The site posed a mixed chemical problem: a binder had to satisfy an exposed strand with unpaired backbone groups and charged side chains, and also cover a greasy, aromatic surface formed by a neighboring helix and its loops. Charge alone could not cover the second part, and grease alone would waste the first. The target was the 3-hydroxyacyl-[acyl-carrier-protein] dehydratase FabZ from a member of the Planctomycetota, an enzyme that removes water from acyl chains during fatty acid synthesis. The binder was a 63-residue miniprotein. Every judgement about binding here rests on a computed prediction of the interface, and the structures were modelled too; nothing was measured.

Target sequence: MKFILVDRITELEPGRRIVAHKALSLAEEYLADHFPRFPVLPGVLMLEAMVQSAAWLVRASLDFAPSLIVLREARNVTYKSFVAPGQILTIEAACKEMNGEMSVFSARGHVGPREMLKGQITLRHLNLTDTDPAYAENDARLRARMRNLFDLLYKTSPVGATAASGS

Starting binder sequence: DLIERIRKVAEAQGFSLKVLSEDKVEFIRGEFRLEINIEMFKKTDEKRLFLDNDIKHIRPLFQ

Predicted complex (target, then binder):
């Protein structure tokens, strides 16, 4: 996966909702061209961060059954402000519909109290074997890779846990 | 002017552009649909930024 935008998953309720983060660093290579005198996260990458967050909710909810998840449709995508280096885009996606083949989300992104974008996202859930049964092992490798990456992004203790030692 | 600029860049990237209203456009390629409200870009100096770079990066990405 070439564009891993989600840096951390902070909340996840299978079948229902996810909260994730994209931290923007000036070190990200695409900012050199967007824009030399005022670097900002491209709008399409803000959308992609919402898509990746929703896709993580799908994978976790379906026990990684789909190997591939693609954006089929986005509706009413509305941009409100730019995200600059040093800021964290917090993404919330709420599931409106989910089955084995597709899902629909209401999603938004914010920096602190300020909303940066929102939209409705429709995802398609796929396996390579949907087109050619010979790719079953490729699907299994993709699922395993996604499980490993998910474990890196979502550590269940720090966000949902309160320090027990004084309470 | 803004819509025709968006159309030119969209078509160069292999999308067709459907104008849904004065404030909404839809990028279409195959079954992929992306509907964007462009009102912010009409009201701000940022409309050039949207046209030249964001459109070039629109893709139906795998996850």

In the starting model, the binder's third strand, around Arg33, Glu35 and Asn37, paired through its backbone with the target strand running from Leu71 to Tyr79. Next to that strand, binder Glu31 formed a salt bridge with target Arg72, and Glu35 formed one with target Arg75. The binder's short second helix, with Met40 and Phe41, lay over target Tyr79. Its third helix, from about Glu46 to Phe62, crossed the greasy part of the site, meeting target Phe35, Phe38, Pro42 and Val44. Changes were tried singly, each on the best design so far.

The first variant carried M40F, in the second helix. Applied to the starting design, M40F was predicted to favor binding, and it became the best design so far. Met40 had rested on target Tyr79 and Lys80; Phe40 kept both and reached Ser81 and Phe82 as well. A flat aromatic ring probably suited this patch, which offers two aromatic rings of its own.

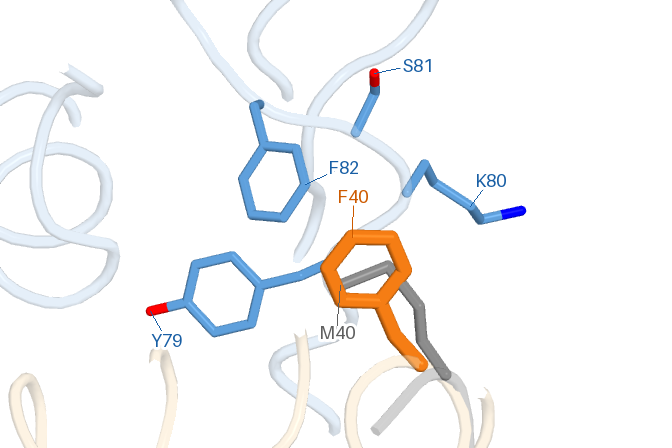
The target bound by the M40F variant, with the old side chain in gray, the new one in orange and target residues Tyr79, Lys80, Ser81 and Phe82 in blue. Here and below, any dashes link polar atoms that lie close in one sampled model; the text counts only contacts that most of the models share.

The next variant was F41G, one position along the same helix. The binder bearing F41G was predicted to engage the target far less tightly than the best design so far, so Phe41 stayed. Phe41 had lain against target Tyr79, and Gly41 made no steady contact at all. Neighboring Asn37 and Glu39 picked up backbone hydrogen bonds to Tyr79, but these evidently did not compensate. The likely cause was the loss of a large hydrophobic side chain.

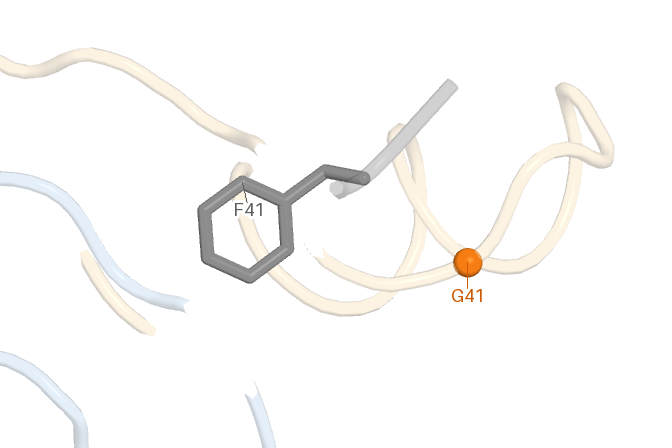
The target bound by the F41G variant, with the old binder laid onto the new pose and no target residue close enough to be drawn.

L61F enlarged a side chain near the end of the third helix. Upon L61F, the complex with the target was predicted to form about as readily as before, and the change was not carried forward. Leu61 had only grazed target Leu71, whereas Phe61 touched Val44, Glu48 and Leu71. The extra contact brought no predicted gain, and the contacts do not say why.

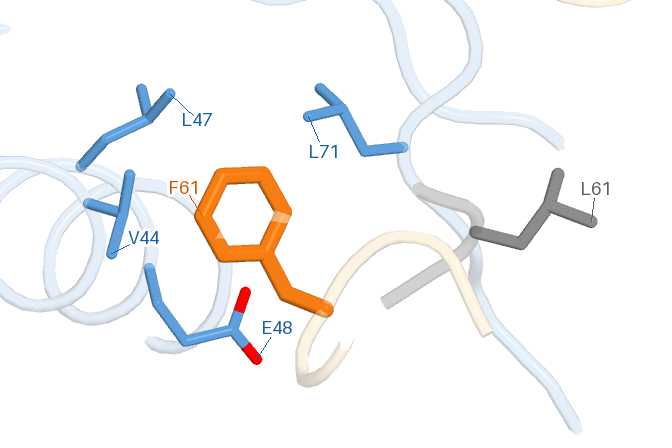
The target bound by the L61F variant, with the old binder laid onto the new pose and target residues Val44, Leu47, Glu48 and Leu71 drawn.

E35R reversed the charge in the middle of the pairing strand. The short version for E35R: likely worse binding, by prediction, so Glu35 was kept. Glu35 had lain along target Arg75, and its side chain had hydrogen-bonded to the backbone of target Asn76. Arg35 kept backbone pairing with Ala74 and Val77 but lost that side-chain bond, and it placed a positive charge beside the positive Arg75. Repulsion and the missing hydrogen bond may both have contributed.

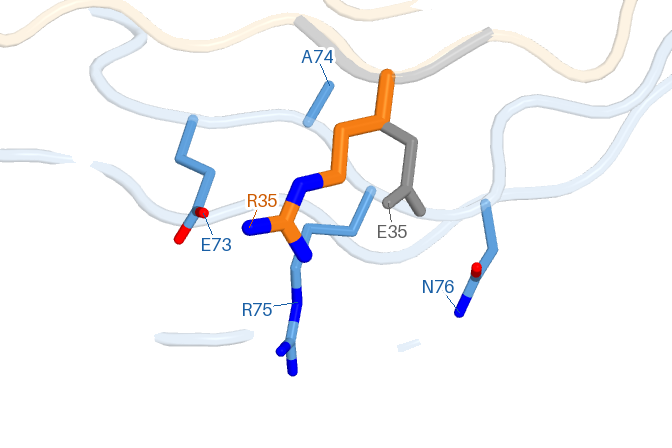
The target bound by the E35R variant, with target residues Glu73, Ala74, Arg75 and Asn76 drawn.

E35Y put an aromatic side chain at the same position. Applied to the best design so far, E35Y was predicted to disfavor binding, and Glu35 again remained. Tyr35 kept the backbone pairing with Ala74, Asn76 and Val77 and lay against target Glu73 and Arg75, but the side-chain hydrogen bond to the Asn76 backbone was gone. Binder Glu31 gained a salt bridge with target Arg124, which did not rescue the prediction. Losing the side-chain hydrogen bond is the likeliest explanation, since the strand pairing survived.

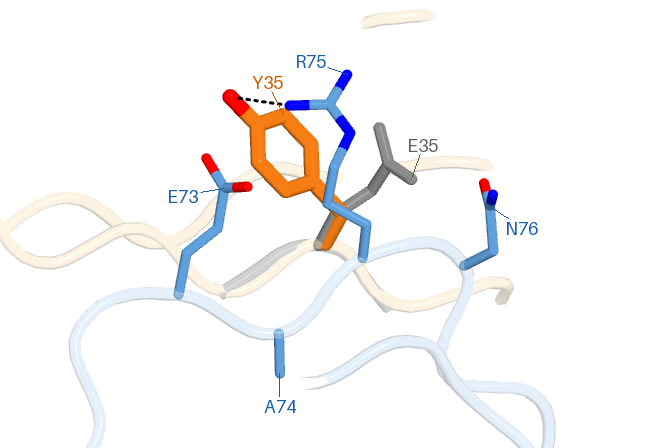
The target bound by the E35Y variant, with target residues Glu73, Ala74, Arg75 and Asn76 drawn.

F40L returned to the second helix and replaced the ring of Phe40 with a smaller aliphatic group. The binder bearing F40L was predicted to engage the target less tightly than the best design so far, and Phe40 was retained. Phe40 had covered target Tyr79, Lys80, Ser81 and Phe82; Leu40 held on to only Tyr79 and Phe82. Binder Phe50, in the third helix, also lost its contact with target Pro42. Leucine is hydrophobic too, so size and aromaticity probably mattered here beyond greasiness alone.

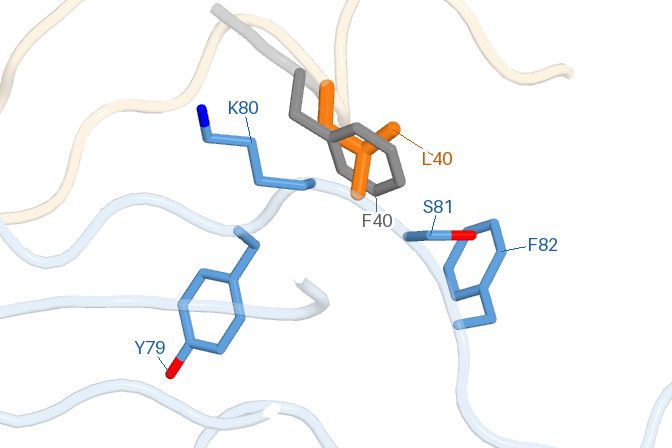
The target bound by the F40L variant, with target residues Tyr79, Lys80, Ser81 and Phe82 drawn.

I36F changed a strand residue between Glu35 and Asn37. Upon I36F, the complex with the target was predicted to form far less readily, and Ile36 stayed in place. Ile36 had only brushed target Val77 and Tyr79, while Phe36 lay firmly against both. More contact therefore went with a much poorer prediction. One possibility is that the bulky ring fitted badly at this point in the strand, though the contacts do not show it.

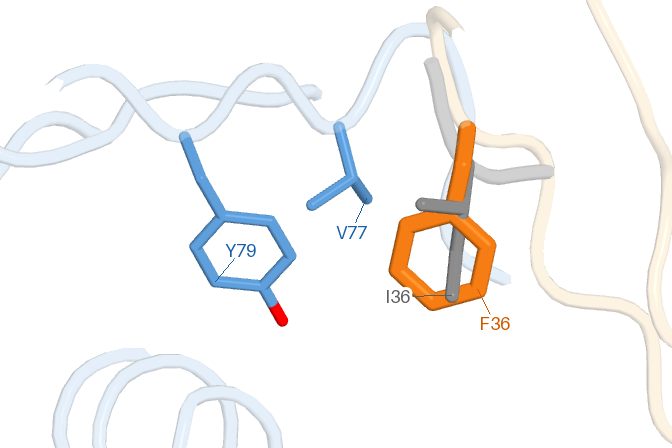
The target bound by the I36F variant, with target residues Val77 and Tyr79 drawn.

H57R sat in the third helix, on the side facing the target's Pro42 and Val44. The short version for H57R: likely better binding, by prediction, and the best design so far now carried Phe40 and Arg57. His57 had scarcely met target Val44; Arg57 rested against both Pro42 and Val44, and binder Phe62 gained contact with Val44 too. The longer side chain probably helped by covering more of this surface, since no salt bridge accompanied it.

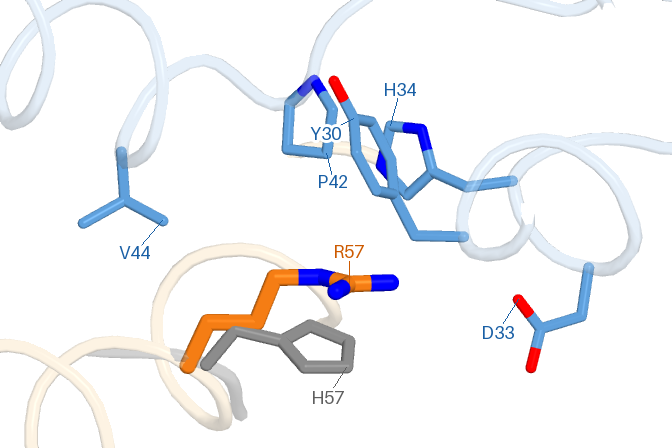
The target bound by the H57R variant, with target residues Tyr30, Asp33, His34, Pro42 and Val44 drawn.

N53R lay one helical turn before Arg57. Applied to the best design so far, N53R was predicted to be binding-neutral, and Asn53 was left as it was. Asn53 had touched target His34. Arg53 kept that contact, added Phe35, and used its side chain to hydrogen-bond to the backbone of target Asp33. Binder Ile58 also came into contact with Val44. These additions had no visible payoff in the prediction, and the contacts offer no reason.

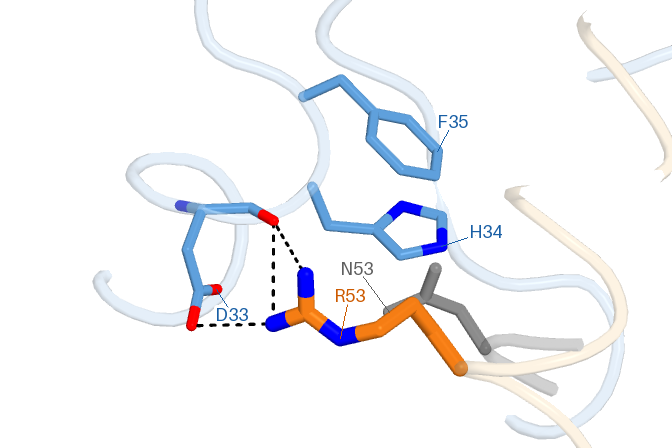
The target bound by the N53R variant, with target residues Asp33, His34 and Phe35 drawn.

F50M replaced an aromatic ring with a flexible, unbranched side chain where the third helix met the target's aromatic loops. The binder bearing F50M was predicted to engage the target more tightly than the best design so far, and Met50 joined Phe40 and Arg57. Phe50 had touched target His34, Phe35, Val40, Pro42, Gly43 and Phe82. Met50 met fewer residues, namely Phe35, Phe38 and Phe82, all aromatic. The number of contacts does not explain the gain; a flexible side chain may simply have settled better among those rings.

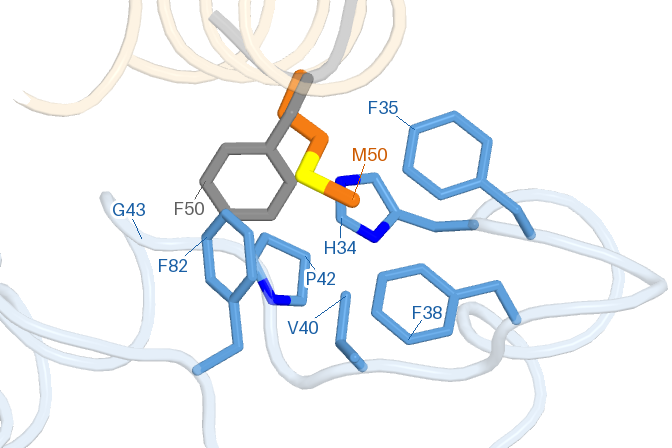
The target bound by the F50M variant, with target residues His34, Phe35, Phe38, Val40, Pro42, Gly43 and Phe82 drawn.

I36Q tested a polar side chain at the strand position where phenylalanine had been tried. Upon I36Q, the complex with the target was predicted to form about as readily as before, and Ile36 was kept. Ile36 had brushed target Val77 and Tyr79; Gln36 rested on Tyr79 alone, and neighboring Glu35 gained a backbone hydrogen bond with target Asn76. Ile36 touched the target so lightly that its greasy character probably counted for little.

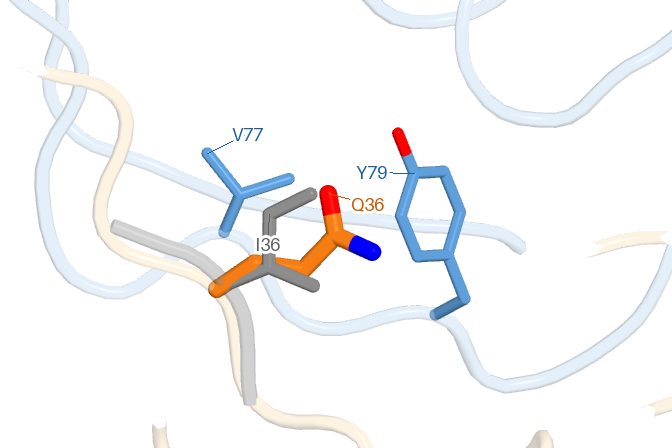
The target bound by the I36Q variant, with target residues Val77 and Tyr79 drawn.

K47R exchanged one positive side chain for another near the start of the third helix. The short version for K47R: likely no change, by prediction, and Lys47 remained. Lys47 had met target Phe82 only at the margin, and Arg47 had no steady contact. With the charge preserved and so little contact to lose, a flat result was unsurprising.

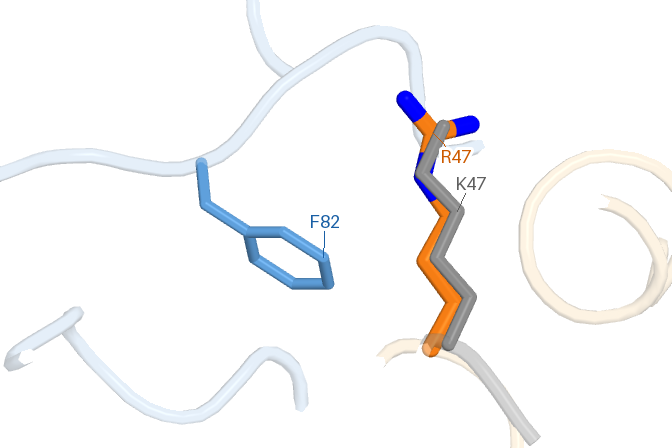
The target bound by the K47R variant, with target residue Phe82 drawn.

R57H put the original histidine back, now with Met50 present. Applied to the best design so far, R57H was predicted to disfavor binding, and Arg57 stayed. Arg57 had lain against target Pro42 and Val44; His57 only skimmed Val44. Elsewhere, binder Leu34 lost target Leu47, and Leu61 lost Val44 and Leu45, while Glu35, Glu46 and Met50 each gained a contact. The shorter reach of histidine is the simplest explanation, and it agrees with the earlier change in the opposite direction.

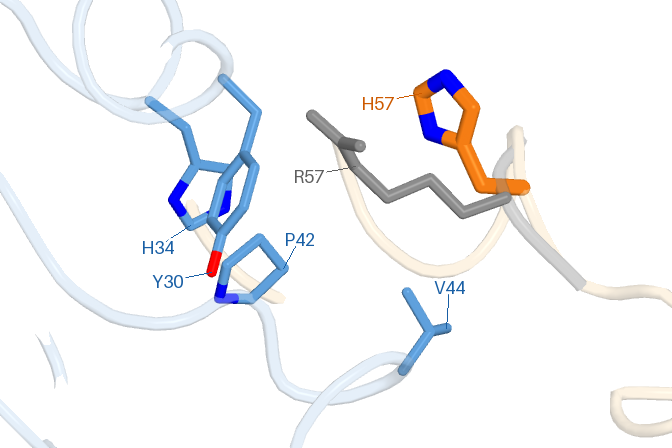
The target bound by the R57H variant, with target residues Tyr30, His34, Pro42 and Val44 drawn.

R59K changed a third-helix residue that had no steady contact with the target. The binder bearing R59K was predicted to engage the target about as tightly as the best design so far, and Arg59 was kept. Lys59 made no steady contact either. Glu35 gained a backbone hydrogen bond with target Asn76 and Glu46 touched target Phe38, but neither shifted the prediction. A swap that preserves charge away from the interface would be expected to matter little.

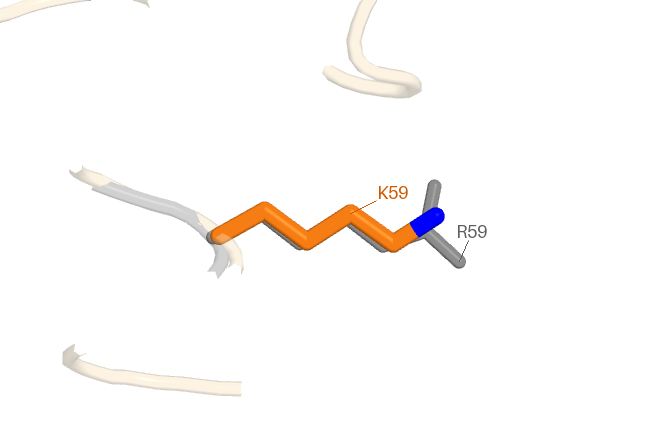
The target bound by the R59K variant, with no target residue close enough to be drawn.

L61A trimmed the side chain that had earlier been enlarged to phenylalanine. Upon L61A, the complex with the target was predicted to form far less readily, and Leu61 was retained. In the best design so far, Leu61 lay against target Val44, Leu45 and Glu48; Ala61 just reached Glu48. The likely reason was lost hydrophobic bulk, which phenylalanine had preserved.

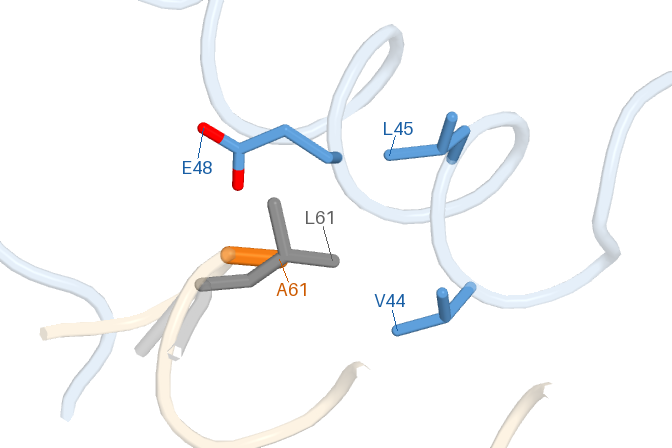
The target bound by the L61A variant, with target residues Val44, Leu45 and Glu48 drawn.

E35Q removed the charge of Glu35 while keeping nearly its size and shape. The short version for E35Q: likely no change, by prediction, and Glu35 stayed. Gln35 still lay along target Arg75, and its side chain still hydrogen-bonded to the Asn76 backbone, with strand pairing to Ala74, Asn76 and Val77. Binder Leu34 lost target Leu47, and binder Glu26 came near the like-charged Glu73. The preserved hydrogen bond probably mattered more than the negative charge.

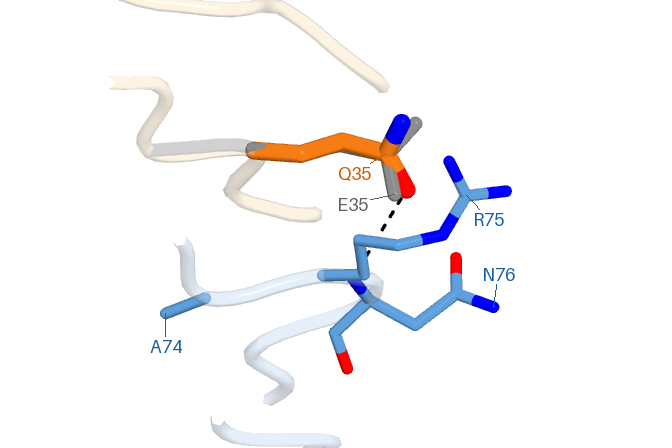
The target bound by the E35Q variant, with target residues Ala74, Arg75 and Asn76 drawn.

D54L replaced an acidic residue in the third helix with a greasy one. Applied to the best design so far, D54L was predicted to be binding-neutral, and Asp54 remained. The Asp54 side chain had hydrogen-bonded to the backbone of target Gly43 and Val44. Leu54 gave up those bonds but still lay against both residues and added Tyr79. The new hydrophobic contact may have offset the lost hydrogen bonds.

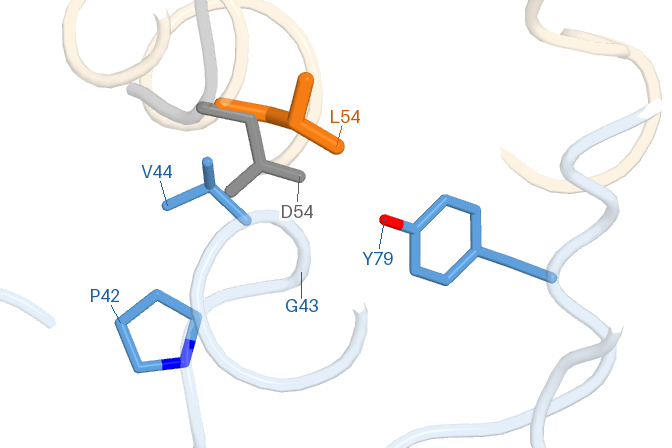
The target bound by the D54L variant, with target residues Pro42, Gly43, Val44 and Tyr79 drawn.

I36V trimmed Ile36 slightly. The binder bearing I36V was predicted to engage the target about as tightly as the best design so far, and Ile36 was kept. Val36 skimmed target Val77 and Tyr79 just as Ile36 had, and small gains by Glu35, Glu46 and Leu61 made no evident difference. So modest a change in size at a lightly used position probably had little to act on.

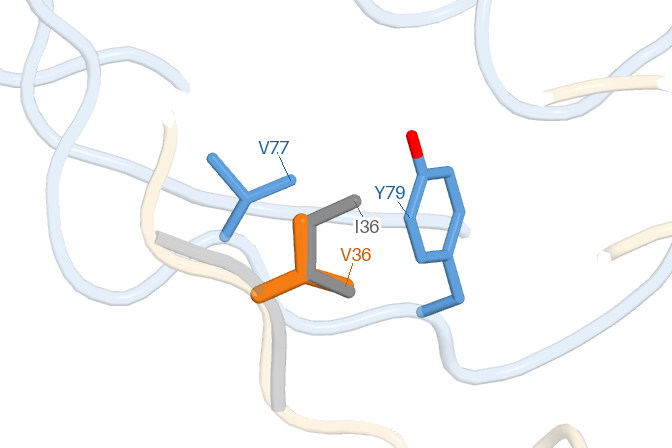
The target bound by the I36V variant, with target residues Val77 and Tyr79 drawn.

The best design overall was therefore M40F/F50M/H57R, predicted to bind far better than the starting design, with a confidently modelled interface.

Best binder sequence: DLIERIRKVAEAQGFSLKVLSEDKVEFIRGEFRLEINIEFFKKTDEKRLMLDNDIKRIRPLFQ

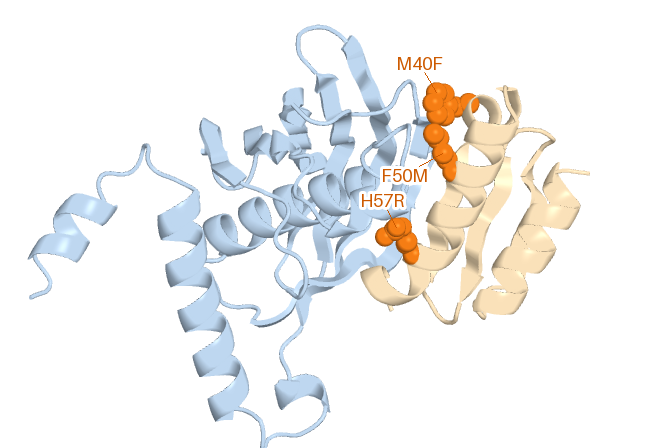
The whole final complex, with the target in pale blue, the binder in pale orange, and the side chains that differ from the start shown as orange spheres.

Taken together, the predictions favored a binder that treated the two halves of this site differently. Along the target strand from Leu71 to Tyr79, they favored backbone pairing through binder Arg33, Glu35 and Asn37. Position 35 wanted a side chain able to hydrogen-bond to the Asn76 backbone: glutamate and glutamine served about equally, while arginine and tyrosine were both predicted to be worse. Position 36 accepted isoleucine, valine or glutamine, but phenylalanine there was the thing to avoid.

Over target Tyr79 and Phe82, the predictions favored aromatic side chains from the second helix. Phenylalanine at position 40 outdid both methionine and leucine, and emptying position 41 to glycine was very costly. Facing target Phe35, Phe38 and Phe82, position 50 did better with flexible methionine than with phenylalanine, so an aromatic ring was not the best answer everywhere.

Along the target helix beginning near Gly43, position 57 favored a long arginine that could cover Pro42 and Val44, a preference seen in both directions of the swap. Position 61 needed hydrophobic bulk: leucine and phenylalanine were about equal, and alanine was far worse. Position 54 tolerated either aspartate or leucine, and arginine at position 53 gained nothing despite a new hydrogen bond. Conservative swaps at positions 47 and 59, where contact was marginal or absent, also changed little. Adding contacts was no reliable guide by itself; what the predictions favored was the right size and character of side chain at each place.